# Reshaping a minibinder against GreA

A phenylalanine stands out among the charged helical residues of this site on GreA, a transcription elongation factor from Pseudomonadota. All structures and binding effects described here came from computational prediction, with no laboratory measurement.

Target sequence: MSVQRYPMTQEGALLIKAELESLKNVERRRIIQAIAESRLLGDLKENAEYHAAKEEQGFIEGRINELEAKLSAAQIIDITSVENDGKVIFGATVTLVRTDLETGDEKIERYKIVGDDEVNIRANKISFNSPLARAIIGKMKKNTVEVNTPSGDIEYYIDQVEYI

Starting binder, 84 residues: MKEKYKELYLKIIKVIDKYSKKYNPYIFTALEREIANLFLIHEADKEEYLEIFDKEYDKIKNSPEKYKENMKELKEFIIKKANQ

That phenylalanine, target F59, initially lay against binder I27. Elsewhere, the binder's second and third helices met target I121 and R122.

## Round 1: N37L + E43Q

The N37L + E43Q variant was predicted to be a far weaker binder than the starting design. On helix 2, leucine only grazed the target, as asparagine had. In the following loop, glutamine stayed against target T149 but lost glutamate's hydrogen bond to the target L132 backbone. Binder N24 also lost its hydrogen bonds. Neither replacement could be blamed alone.

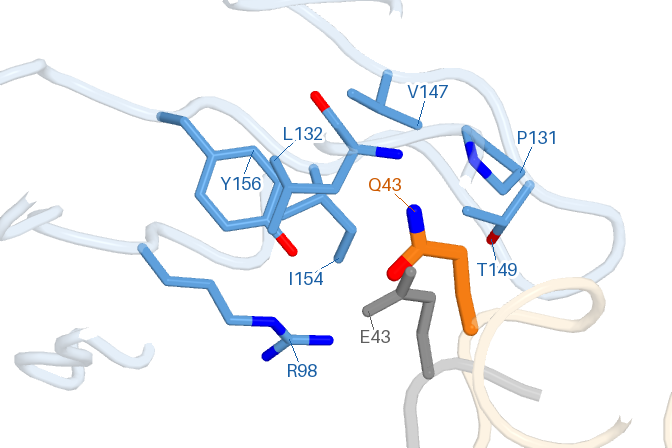
E43Q near target L132 and T149, with the old side chain gray, the new one orange and target residues blue. Dashes in these pictures mark polar contacts in a single prediction; the text counts only contacts that most of the models share.

## Round 2: E7M + I41E

With E7M + I41E, the model expected tighter binding than the start, and both were carried forward. Position 7, on helix 1, had no lasting target contact either way. On helix 2, I41 had brushed target P131, while E41 also brushed target T149 and P150. Binder H42 gained contact with target S151. These light contacts did not clearly explain the gain.

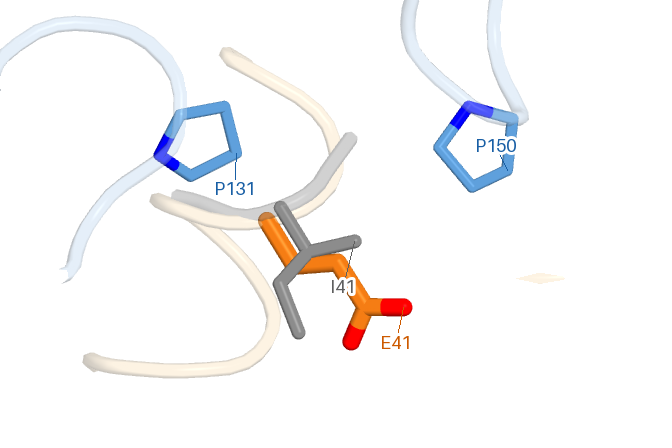
I41E beside target P131 and P150.

## Round 3: I27L + A30Y

Compared with the best design so far, I27L + A30Y was judged worse in predicted binding. Both helix 2 positions kept their partners: target E56 and F59 for position 27, and F59 for position 30. However, binder Y26 lost its hydrogen bond to target S22. The bulky tyrosine or the differently branched leucine may have shifted the helix.

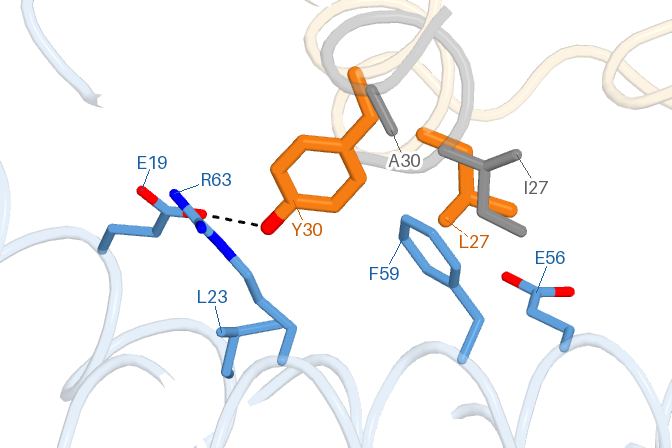
I27L + A30Y near target E56 and F59.

## Round 4: N24P + L50G

The computed outcome of N24P + L50G was negative for binding. Binder N24, in the loop before helix 2, had hydrogen-bonded to target E27 and E56, which proline cannot do. On helix 3, glycine gave up leucine's contact with target R122 and may also have loosened the helix. Either loss could have mattered.

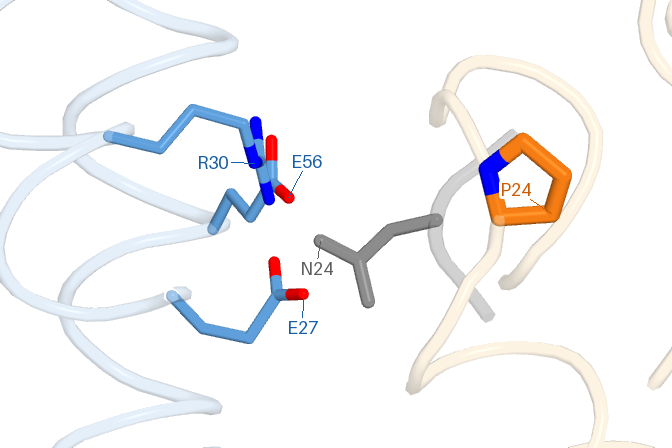
N24P near target E27 and E56.

## Round 5: K21R + D45S

K21R + D45S gave a much weaker predicted binder than the best design so far. Both positions lay in loops. Arginine preserved lysine's salt bridge to target E55 and added contact with target A52. Serine rested against target R98 but lacked aspartate's salt bridge to target K107. Losing that charge pair was a plausible, though unisolated, cause.

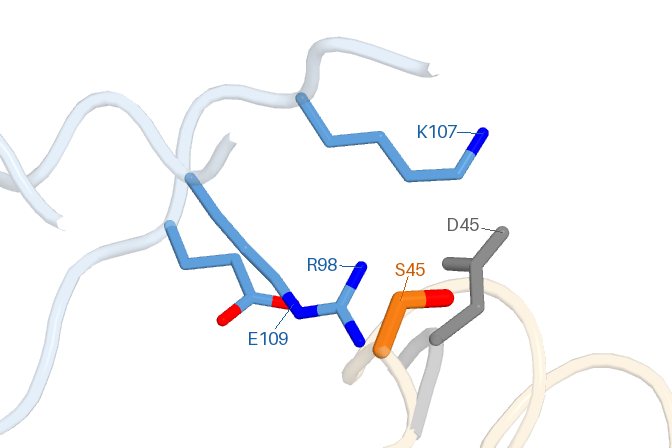
D45S near target R98, K107 and E109.

## Round 6: R33A + E47Q

R33A + E47Q was expected to bind far more weakly than the best design so far. R33, on helix 2, had sat near the like-charged target R63, while E47, on helix 3, had formed a salt bridge with target K107. The variant could not be placed reliably on the target, so its contacts offered no explanation.

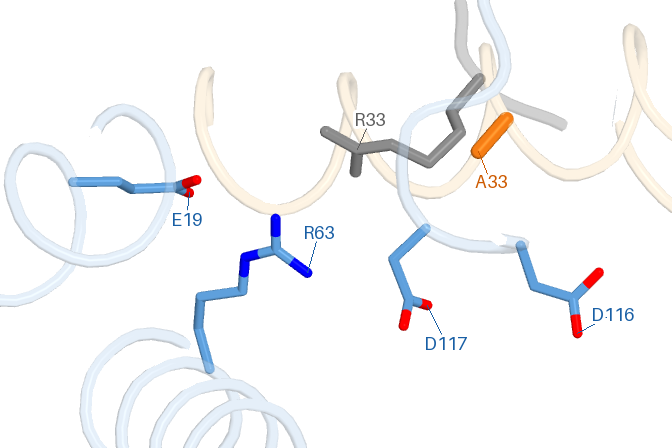
R33A near target R63, D116 and D117.

## Round 7: I27A

Against the best design so far, the model judged I27A far worse for binding. Isoleucine had touched target E56 and F59, whereas alanine reached only F59. Binder N24 also lost its hydrogen bond to target E27. In this background, the smaller side chain probably left the patch underfilled.

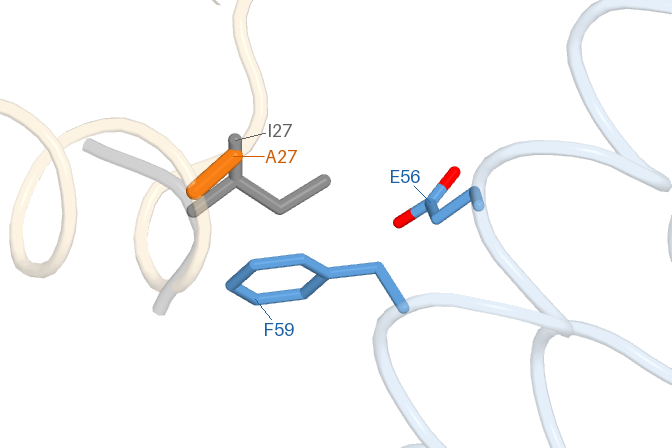
I27A beside target E56 and F59.

## Round 8: K22F

The computed effect of K22F on binding was essentially flat, and it was set aside. This loop lysine had scarcely reached target E56, while phenylalanine lay against target E55, E56 and F59. Meanwhile, binder K4 lost its bonds to target D100 and S151, perhaps offsetting the new packing.

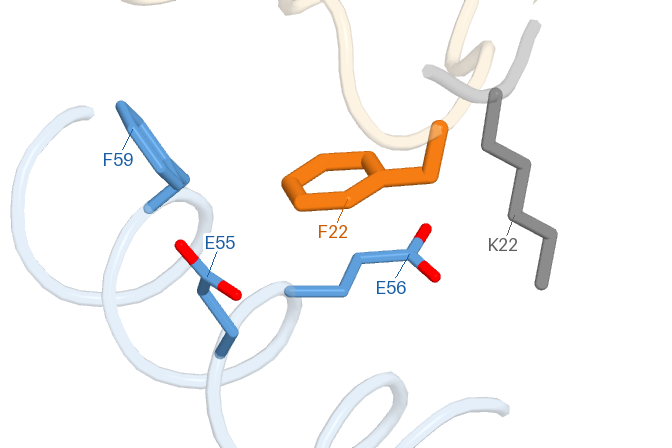
K22F beside target E55, E56 and F59.

## Round 9: K22F + I27A

K22F + I27A was predicted to be a stronger binder than the best design so far, and both were kept. F22 again covered target E55, E56 and F59, while A27 touched only F59. Binder Y26 now reached target F59 too.

Neither replacement had helped alone. A reasonable inference is that phenylalanine supplied the packing alanine gave up, while alanine made room for the aromatic rings.

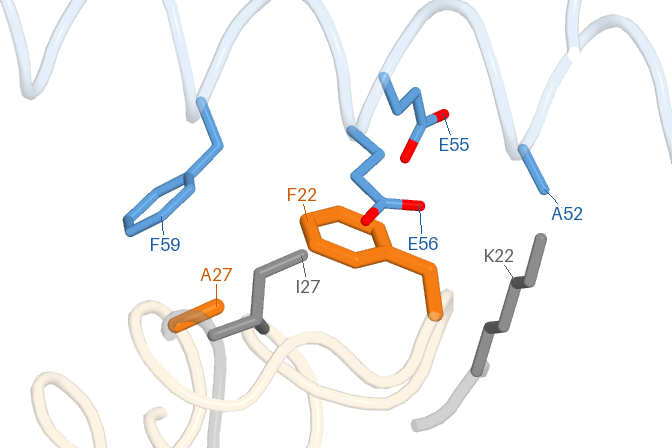
K22F + I27A around target E55, E56 and F59.

## Round 10: N24Q + R33V

For N24Q + R33V, the model expected weaker binding than the new best design. The longer glutamine kept the hydrogen bond to target E56 but lost the one to target E27. Valine still touched target D117, without arginine's salt bridge to it or contact with target V119. Both replacements thus gave up a polar interaction.

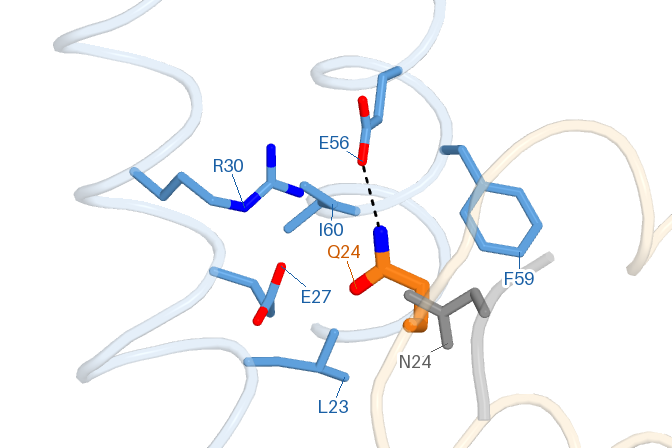
N24Q near target E27, E56 and F59.

## Round 11: E47K

E47K was judged equivalent to the best design so far in predicted binding and was not retained. Glutamate had only skimmed target K107 in this design, and lysine found no stable partner. Tolerating a charge reversal suggested that this position contributed little.

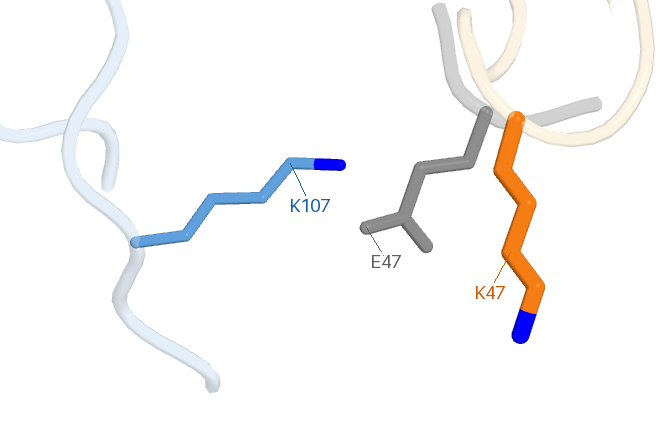
E47K near target K107.

## Round 12: N24H + A27Q

The computed outcome of N24H + A27Q was strongly negative for binding. Histidine hydrogen-bonded to target E27 but no longer to target E56. Glutamine touched target F59 as alanine had, but its long polar side chain may have crowded the aromatic cluster. Their separate effects remained unknown.

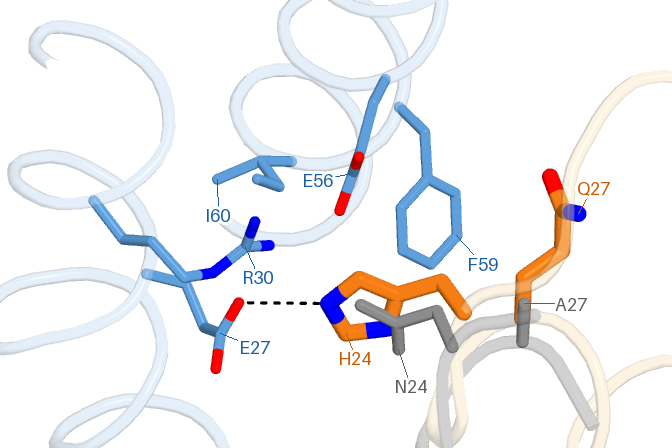
N24H + A27Q near target E27, E56 and F59.

## Round 13: L40Y

The L40Y variant was no different from the best design so far in predicted binding, so leucine stayed. On helix 2, tyrosine kept leucine's contacts with target I121 and I126 and added target Y111, while binder D58 lost its salt bridge to target R122. The hydrophobic patch apparently accepted a ring without rewarding it.

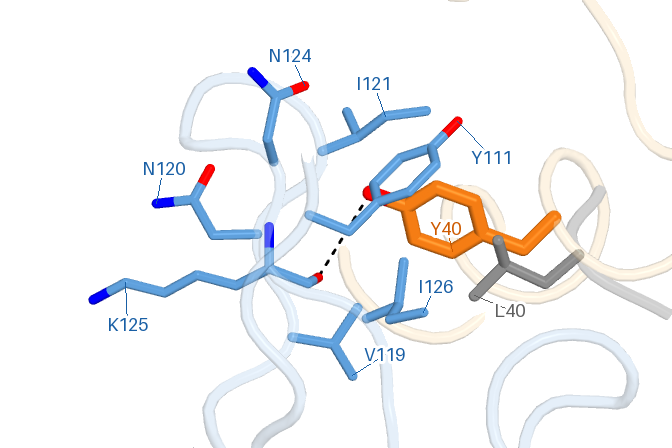
L40Y near target Y111, I121 and I126.

## Round 14: E43G

E43G was expected to bind more tightly than the best design so far and was adopted. Glycine kept the backbone hydrogen bond to target R98, but shed glutamate's contacts with target V147 and T149 and its hydrogen bond to target Y156. Nearby, binder D45 gained packing against target R98, and binder K46 a backbone hydrogen bond to target E109. Glycine's small size and flexibility may have let the loop settle against the target's strands.

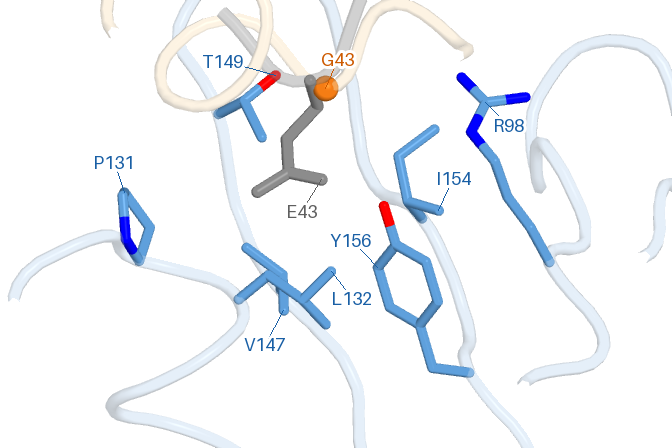
E43G near target R98, V147, T149 and Y156.

## Round 15: K46W + Y49I

The model judged K46W + Y49I worse for binding than the best design so far. On helix 3, tryptophan retained lysine's partners and added target I126, while isoleucine touched target I121 as tyrosine had. However, binder L40 lost contact with target I121, and binder D45 lost its salt bridge to target R98. The large ring may have displaced them, though it was never tried alone.

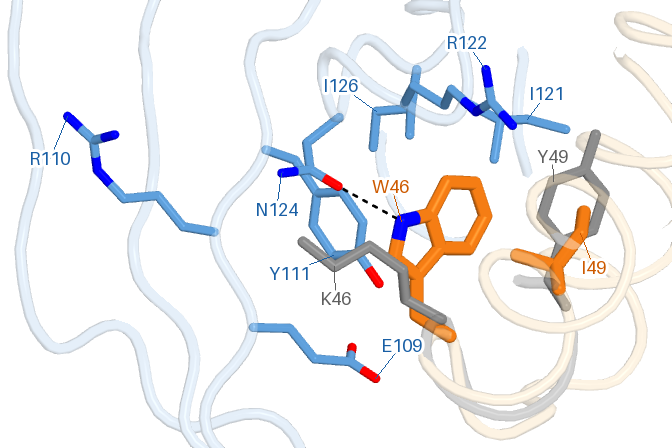
K46W + Y49I near target Y111, I121 and I126.

## The final design

The best design overall carried E7M + K22F + I27A + I41E + E43G. It had a confidently modelled interface and far better predicted binding than the start.

Final sequence: MKEKYKMLYLKIIKVIDKYSKFYNPYAFTALEREIANLFLEHGADKEEYLEIFDKEYDKIKNSPEKYKENMKELKEFIIKKANQ

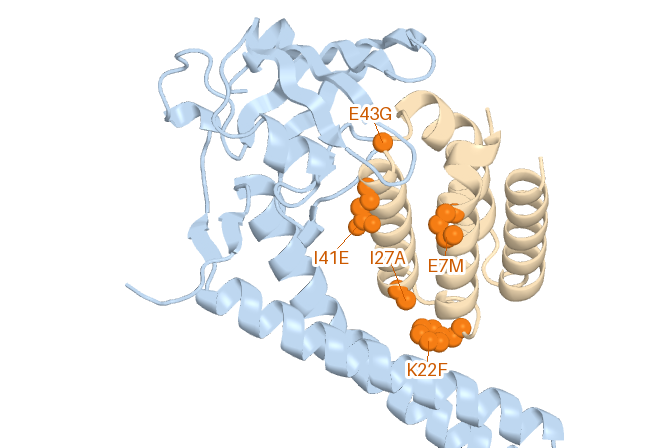
The final complex, with the target pale blue, the binder pale orange and side chains that differ from the start as orange spheres.

## What this target wants from a binder

Around target F59, the predictions favored aromatic binder residues F22 and Y26 with a small A27, the alanine helping only alongside F22. Binder N24 bridged target E27 and E56, and every variant replacing it fared worse, although each carried a second change. The same caveat applied to binder R33, beside target D117.

The favored design covered target I121 with hydrophobic A36, L40 and Y49. It placed G43 in the loop, acidic D45 by target R98 and K107, K46 against target E109 and N124, and acidic D54 and D58 by target R122.

The predictions argued against shrinking binder position 27 on its own and, less certainly, against removing the charge at 45 or adding bulk at 30 or 46. Extra contacts from one side chain often brought no predicted gain when others were lost elsewhere.